Researcher: The starting design is a 68-residue minibinder against the major tail protein.

The target sequence is: MHMAGNADNVKLWDGADVLIFTGTGVPSTSATPATLPATITDPWPTDWKYVGLLKGDSGFQDSREWSETDIPAWGYGTVKVSSKDFKDTRKFTALEDNETTFGLIWPGSDDTKIVVPKPANRYIAFQLVDEDGGVERYISKRKARIWAPNWNQVEGQVDGYEFDSRIFPDSNKELYRVQKAA

The starting binder is: GAREFYEDVARRMRAVLADPSLTPYQKHLELKRIFYRAMRVYKQYEGVTLRGLVELYQRFRDALEAQQ

The two are predicted to dock like this:
């Protein structure tokens, strides 16, 4: 079975993962032991924790937004000046209730207490496996702001836990380190 | 039917666990590929639920971890 749509230029994926860095400091290939995979074929270091299975029909949804501010024209006619605030939000829906997803939904909480949550700030990675078995990784350069606005502990089962992750550019305007197979 | 669908998925996952040419990391990726392909089509098969597929995958993920 293949998916069909109006635009057949969409790359199909056969797997998707979200990973959360649970270590300290900035993930690095120079740490001992390394806290970042050096190449696409290296397994994730143990401080990167899988969110678990993702809901396939949700995939990763990127949302990119600008804002515009119109300035009224005077003199020569209409002058439009836009002020652009770039927002890159990648959304995912996790199917599993595990230590990693719990820590994103309820930072500071544990088996004995639930603390009022605020968005989690974590390095995040997205791993994709395409239909040919090729692997791509997108590893955030900065901590993402991760939030599950609609999570309800009572029934977070198979319907999934929807997360927003806001991805921020670093000082070089880079959002991700990218690793790709051949 | 549902039983045949689940048995086919399980057969594919068992083959991954048994494959000596795959590293544990590669086995992990292959189990997920099988799951996501099944998730794309399961609604076409009466009696197959997303919960059932998730539980099946989790059993094989646990088995893979036990191999290590």
């Amino acid at each position: 079975m293949h998916m069909a749509g109006n635009a057949d230029n969409v790359k199909l994926w056969d797997g998707a993962d979200v990973l959360i860095f649970t270590g300290t400091g900035v993930p690095s290939t120079s740490a001992t032991p390394a806290t970042l995979p050096a190449t696409i074929t290296d397994p994730w270091p143990t401080d990167w924790k899988y969110v678990g299975l993702l809901k396939g029909d949700s995939g990763f949804q990127d949302s990119r937004e600008w804002s515009e501010t119109d300035i009224p024209a005077w003199g020569y006619g209409t002058v439009k000046v836009s002020s652009k605030d770039f927002k890159d939000t990648r959304k995912f829906t996790a199917l599993e209730d595990n230590e990693t997803t719990f820590g994103l939904i309820w930072p500071g909480s544990d088996d004995t207490k639930i603390v009022v949550p605020k968005p989690a700030n974590r390095y995040i990675a997205f791993q994709l496996v395409d239909e040919d078995g090729g692997v791509e990784r997108y590893i955030s350069k900065r901590k993402a702001r991760i939030w599950a606005p609609n999570w309800n502990q009572v029934e977070g089962q198979v319907d999934g836990y929807e997360f927003d992750s806001r991805i921020f550019p670093d000082s070089n305007k880079e959002l991700y380190r990218v690793q790709k197979a051949a | 039917g549902a039983r045949e669908f689940y048995e086919d998925v399980a057969r594919r996952m068992r083959a991954v666990l048994a494959d000596p040419s795959l590293t544990p990391y590669q086995k992990h990726l292959e189990l997920k590929r099988i799951f996501y392909r099944a998730m794309r089509v399961y609604k076409q098969y009466e009696g197959v639920t997303l919960r059932g597929l998730v539980e099946l995958y989790q059993r094989f993920r646990d088995a893979l971890e036990a191999q290590q």

How does it sit?

Modeller: Every structure and binding outcome here is a computed prediction, with no measurement behind it. The binder lies mainly along its second helix. Its Arg33, Arg37 and Arg40 form salt bridges with target Asp14, its Lys32 pairs with target Asp17, and its Tyr36 rests against target residues 13 to 16 and Leu54. Binder Tyr25 hydrogen-bonds to target Gln127 and Arg137. The third helix covers target Leu53 and Leu95, and its Gln58 and Arg61 reach target Glu96. This design is our baseline until a candidate beats it.

Researcher: Does changing binder Gln44 to Asp improve binding, or is it a liability?

Modeller: Neither; it is predicted to be neutral. Neither side chain holds a steady contact with the target, and some packing lost elsewhere has no evident cost. Gln44 stays.

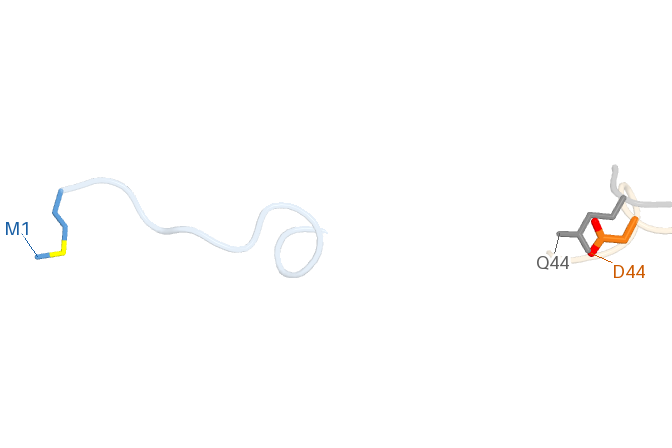
Binder Gln44 to Asp, with the old side chain in gray, the new one in orange and target Met1 in blue. Each close-up shows one of several predicted models, with close polar atoms joined by dashes; the description keeps to bonds found in a majority of the models.

Researcher: Is Arg61 to Ile a neutral substitution?

Modeller: No, it is predicted to be detrimental. Arginine forms a salt bridge from the third helix to target Glu96, which isoleucine cannot do. That may explain the loss, but this candidate's placement is too uncertain to read contacts from. Arg61 stays.

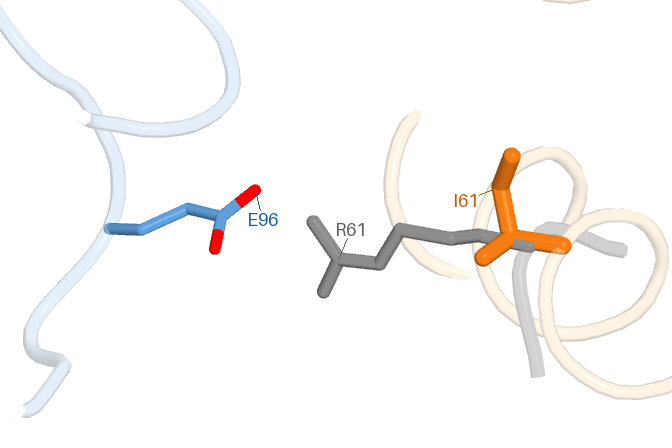
Binder Arg61 to Ile, with target Glu96.

Researcher: Is Gln58 to His expected to increase affinity?

Modeller: No change is expected. Histidine keeps glutamine's hydrogen bond to target Glu96 and also leans against that residue, so it appears to do the same polar job. The baseline stands.

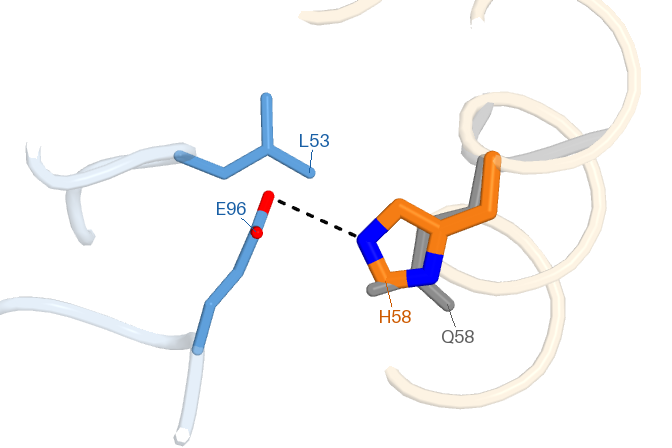
Binder Gln58 to His, with target Leu53 and Glu96.

Researcher: Up, down or flat: binding after Lys32 to Arg?

Modeller: Flat, in the prediction. Both positive side chains lie against target Asp17 and form a salt bridge with it, so the local chemistry hardly changes. The substitution is not kept.

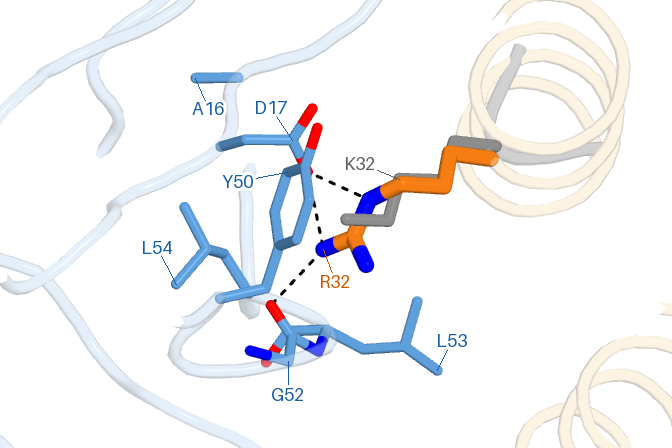
Binder Lys32 to Arg, with target Ala16, Asp17 and Leu53.

Researcher: Does Tyr36 to Val help binding or hurt it?

Modeller: Neither, as modelled. Valine still touches target Asp14 and Gly15, but loses the ring's wider reach and the hydrogen bonds to the backbone of target Ala16 and Leu54. Binder Lys32 picks up a bond to that Ala16 backbone, which may compensate. Tyr36 stays.

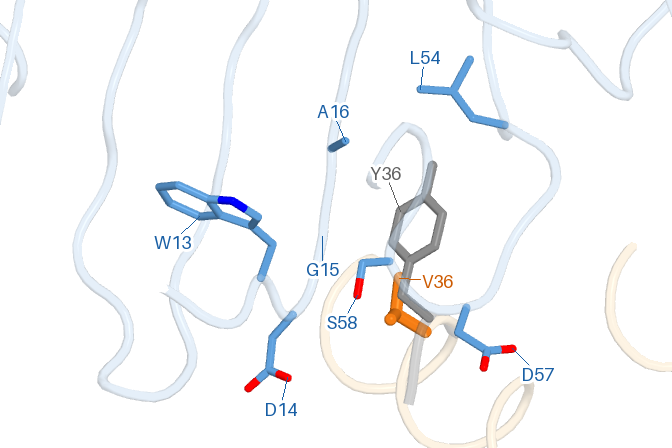
Binder Tyr36 to Val, with target Trp13 through Ala16 and Leu54.

Researcher: Is Arg37 to Ser neutral as far as binding goes?

Modeller: Yes, it is predicted to be neutral. The salt bridge to target Asp14 disappears, and serine finds no lasting partner. The binder shifts, bringing its Leu29 against target Val129 and parting its Tyr25 from target Pro43 and Arg137. This bridge seems dispensable, but the baseline is unchanged.

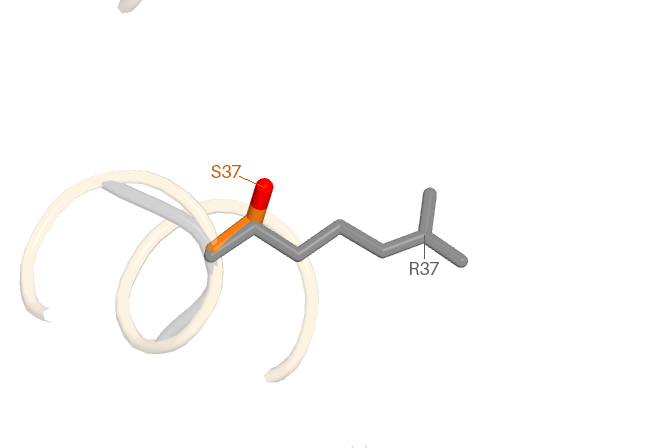
Binder Arg37 to Ser, with the old binder laid onto the new pose and no target residue close enough to draw.

Researcher: Should we expect higher affinity from Arg40 to Lys?

Modeller: No, about the same is expected. Lysine preserves both the salt bridge to target Asp14 and the hydrogen bond to the backbone of target Trp13. Either long, positive side chain appears to serve, and Arg40 remains.

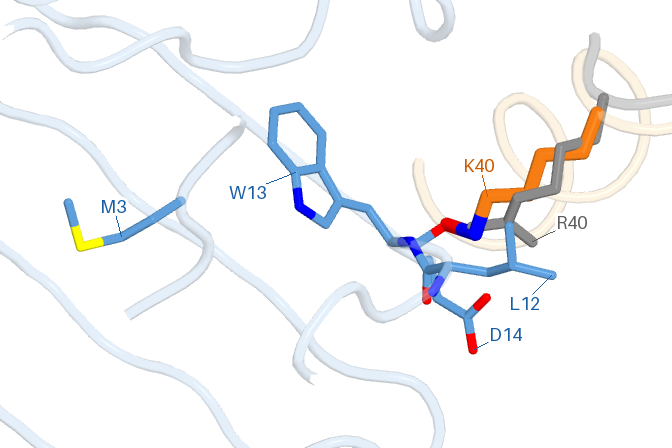
Binder Arg40 to Lys, with target Leu12, Trp13 and Asp14.

Researcher: After Arg33 to Lys, is binding up, down or flat?

Modeller: Predicted binding is up. Arginine touches target Asp14 and Val129 and forms a salt bridge with the aspartate. Lysine only rests against that aspartate, while binder Tyr36 trades packing against target Leu54 for Leu53. These contacts do not clearly explain the gain. Lys33 enters the baseline.

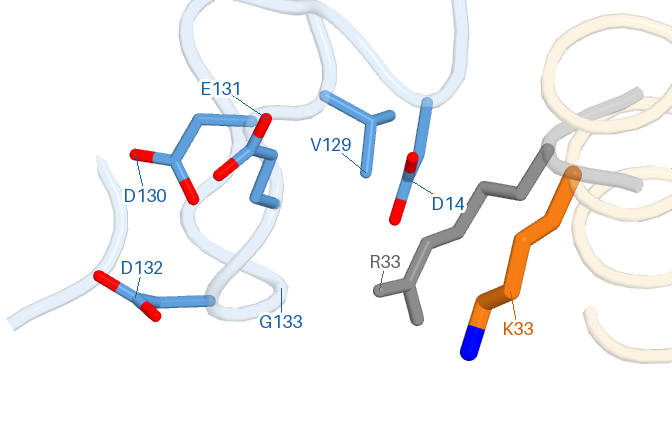
Binder Arg33 to Lys, with target Asp14, Val129 and Glu131.

Researcher: Is Tyr36 to Phe an improvement or a liability?

Modeller: Neither; computed binding is about level. Without the hydroxyl, the bonds to the backbone of target Ala16 and Leu54 go. The binder shifts, and the ring settles against target Trp13, Leu53 and Leu54, so hydrophobic contact may offset the loss. The baseline keeps tyrosine.

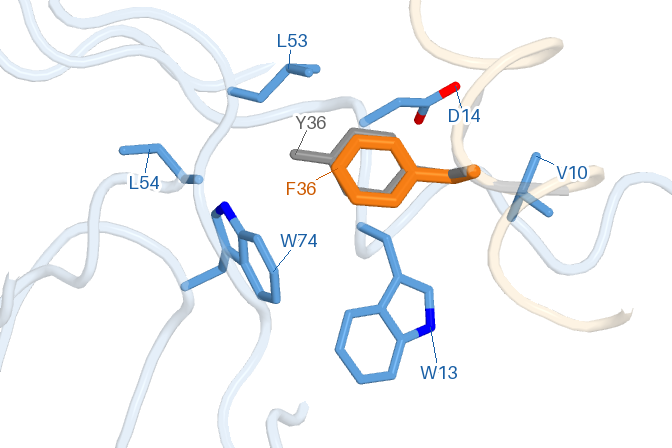
Binder Tyr36 to Phe, with the old binder laid onto the new pose beside target Trp13, Leu53 and Leu54.

Researcher: Is Lys32 to Gln a neutral change?

Modeller: No, it is predicted to be strongly beneficial. The salt bridge to target Asp17 becomes a hydrogen bond, and glutamine also touches target Gly15 and bonds to the backbone of target Ala16. Nearby, binder His28 gains a hydrogen bond to target Asp17, and binder Lys33 bonds backbone to backbone with target Asp14. An amide both donates and accepts hydrogen bonds, which may suit this strand better than lysine or arginine does. Gln32 is carried forward.

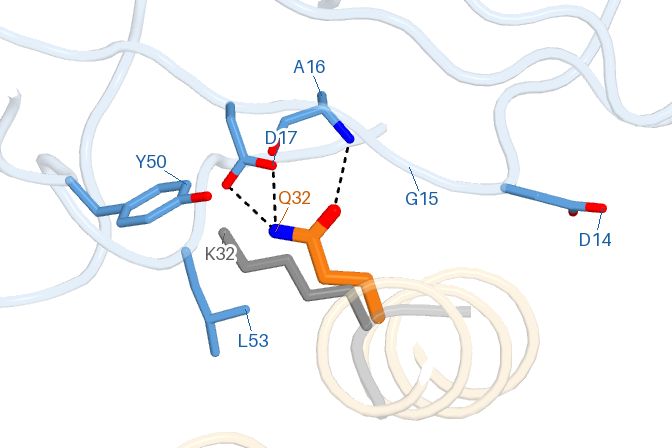
Binder Lys32 to Gln, with target Gly15, Ala16 and Asp17.

Researcher: Is Arg40 to Glu expected to raise affinity?

Modeller: No, a decrease is expected. In this baseline, arginine touches target Leu12, bonds to the backbone of target Trp13 and pairs with target Asp14. Glutamate keeps none of that. Since lysine is tolerated, the likely problem is replacing a positive hydrogen-bond donor with an acid near that aspartate. Arg40 stays.

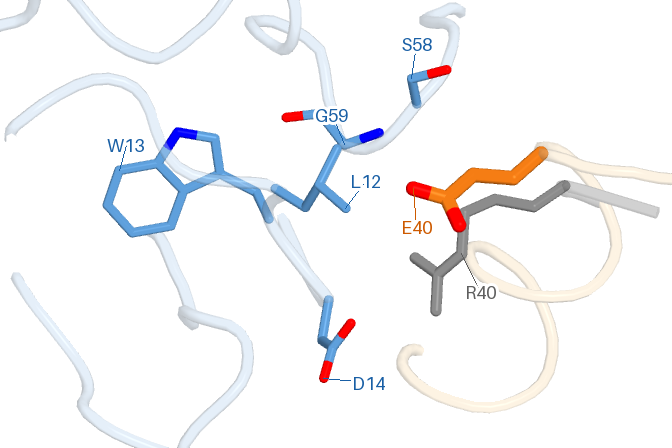
Binder Arg40 to Glu, with target Leu12, Trp13 and Asp14.

Researcher: Up, down or flat for His28 to Tyr?

Modeller: Modelled binding is flat. Like histidine, tyrosine lies against target Tyr50 and hydrogen-bonds to target Asp17. Its extra packing against the aspartate brings no evident benefit, so either polar ring seems adequate. His28 remains.

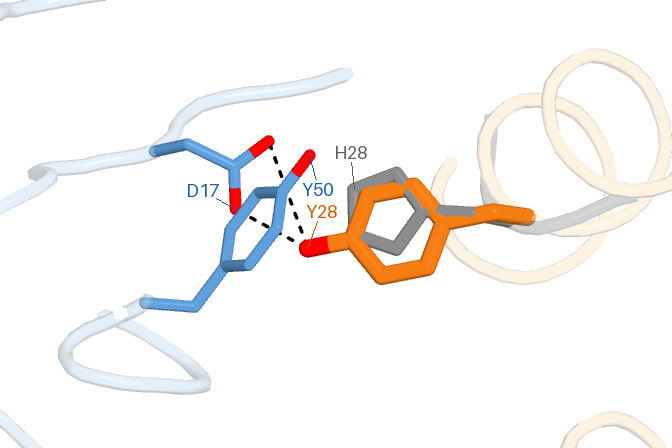
Binder His28 to Tyr, with target Asp17 and Tyr50.

Researcher: Does Tyr25 to Leu improve binding, or is it a liability?

Modeller: It is a predicted liability. Tyrosine rests on target Pro43 and hydrogen-bonds to target Gln127 and Arg137. Leucine only grazes this patch, probably because it lacks both the reach and the hydroxyl. The baseline stands.

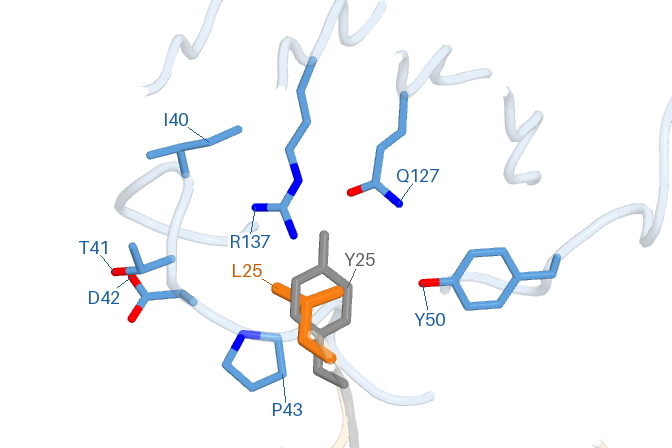
Binder Tyr25 to Leu, with target Pro43, Gln127 and Arg137.

Researcher: Is Met39 to Asp neutral for binding?

Modeller: No, the prediction is that it helps. Methionine lies against target Lys55 and Gly56, whereas aspartate just brushes the glycine, and binder Tyr36 loses its bond to the backbone of target Ala16. No salt bridge to that lysine appears, and the contacts leave the gain unexplained. Asp39 joins the baseline.

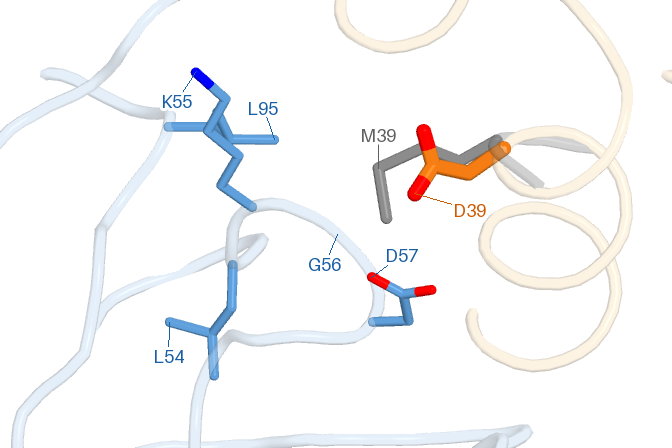
Binder Met39 to Asp, with target Lys55, Gly56 and Asp57.

Researcher: Would Tyr25 to Trp be expected to increase affinity?

Modeller: No, it is expected to lower it. The larger ring contacts target Trp44 and Gln127, but gives up target Pro43 and tyrosine's hydrogen bonds. Together with leucine, this suggests that hydrophobic bulk cannot replace a well-placed hydroxyl here. Tyr25 stays.

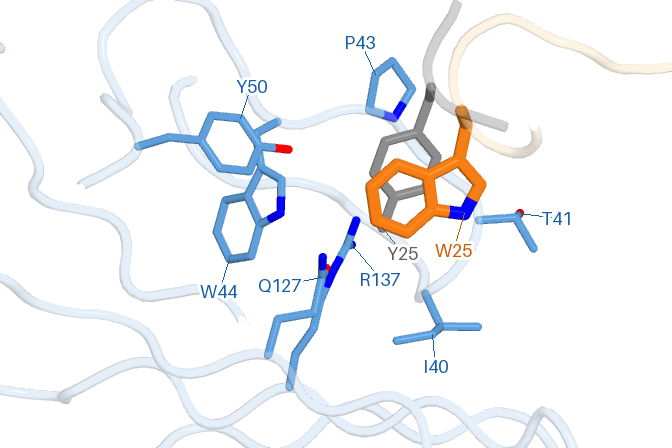
Binder Tyr25 to Trp, with target Pro43, Trp44, Gln127 and Arg137.

Researcher: Does Gln58 to Tyr send binding up, down or nowhere?

Modeller: Down, by prediction. Tyrosine presses against target Leu53 and Glu96 but loses the hydrogen bond to that glutamate, which histidine preserves. Binder Tyr36 also parts from target Leu53, and binder Leu50 from target Leu95, so the bigger ring may disturb the wider fit. Gln58 remains.

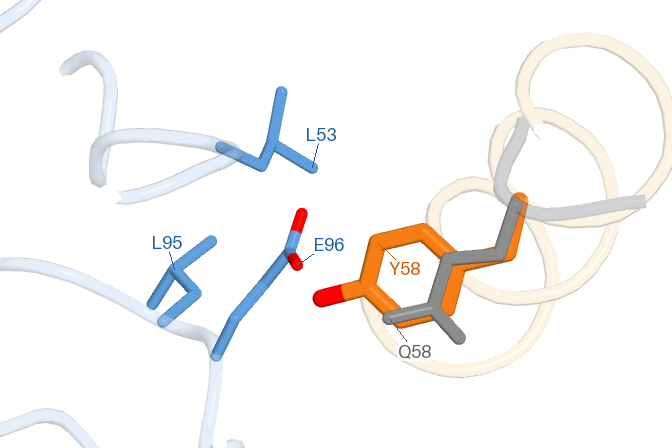
Binder Gln58 to Tyr, with target Leu53, Leu95 and Glu96.

Researcher: Does the reversal, Gln32 to Lys, help or hurt this baseline?

Modeller: It hurts predicted binding badly. Lysine regains the salt bridge to target Asp17 and bonds to the backbone of target Ala16 and Gly52. However, it leaves target Gly15, and binder His28 loses its bond to the aspartate. The network around glutamine seems to matter more than a charge pair, and Gln32 stays.

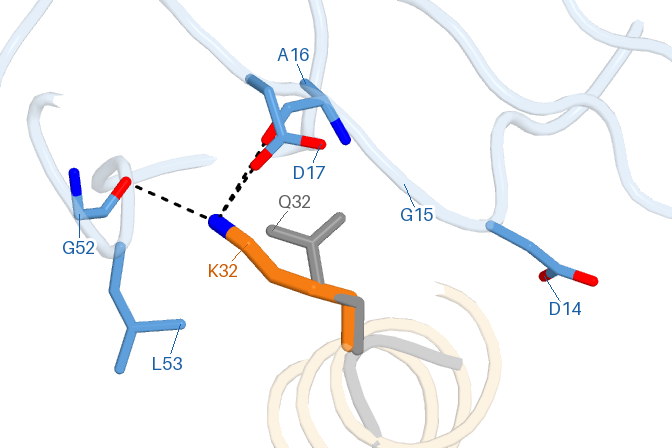
Binder Gln32 to Lys, with target Gly15, Ala16, Asp17 and Gly52.

Researcher: Is Tyr36 to Ile a neutral substitution?

Modeller: No, it is predicted to be strongly detrimental. Isoleucine touches only target Gly15, losing target Asp14, Leu53 and the bond to the backbone of target Leu54. Similar losses are tolerated with valine in the starting design, so this baseline may depend more on the ring, although the two candidates do not isolate that effect. Tyr36 stays.

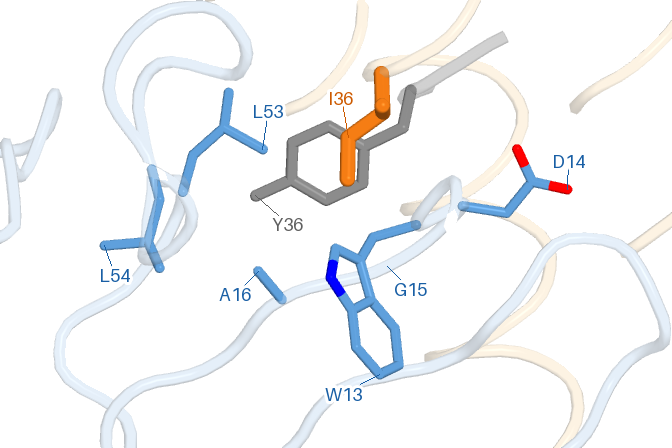
Binder Tyr36 to Ile, with target Asp14, Gly15, Leu53 and Leu54.

Researcher: Which design comes out best overall?

Modeller: The one combining Arg33 to Lys, Lys32 to Gln and Met39 to Asp. It is predicted to bind far better than the start, with a confidently modelled interface.

Its sequence is: GAREFYEDVARRMRAVLADPSLTPYQKHLELQKIFYRADRVYKQYEGVTLRGLVELYQRFRDALEAQQ

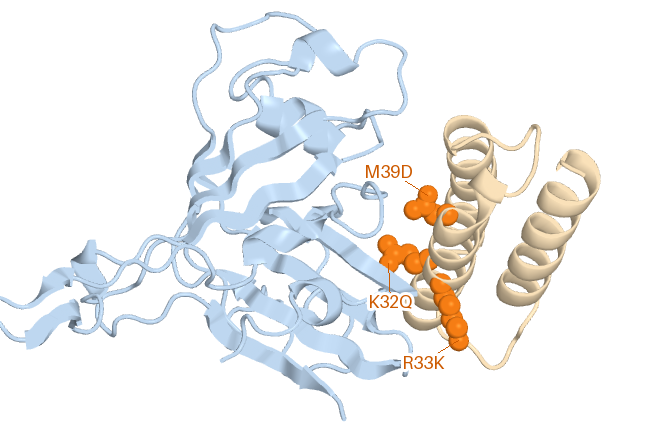
The final complex, with the target in pale blue, the binder in pale orange and the side chains that differ from the start as orange spheres.

Researcher: What does this target want from a binder?

Modeller: The predictions favor a helix that hydrogen-bonds along target residues 13 to 17. The clearest preference is glutamine at binder position 32, beside a polar ring at 28, both engaging target Asp17. Near target Asp14, they favor a positive side chain at binder position 40 and lysine over arginine at 33, while the charge at 37 looks optional. Aspartate beats methionine at 39, for unclear reasons.

They also favor tyrosine at binder position 25, facing target Gln127 and Arg137, and keeping the ring at 36. Binder Phe35, Leu50, Val54 and Tyr57 cover the hydrophobic patch at target Leu53 and Leu95, though no candidate varies them. Target Glu96 is best met by glutamine or histidine at binder position 58 and arginine at 61.

On the binder, the predictions argue against lysine at 32, an acid at 40, leucine or tryptophan at 25, tyrosine at 58, and isoleucine at 36 or 61. A salt bridge alone is a poor guide here, since two of the favored substitutions give one up.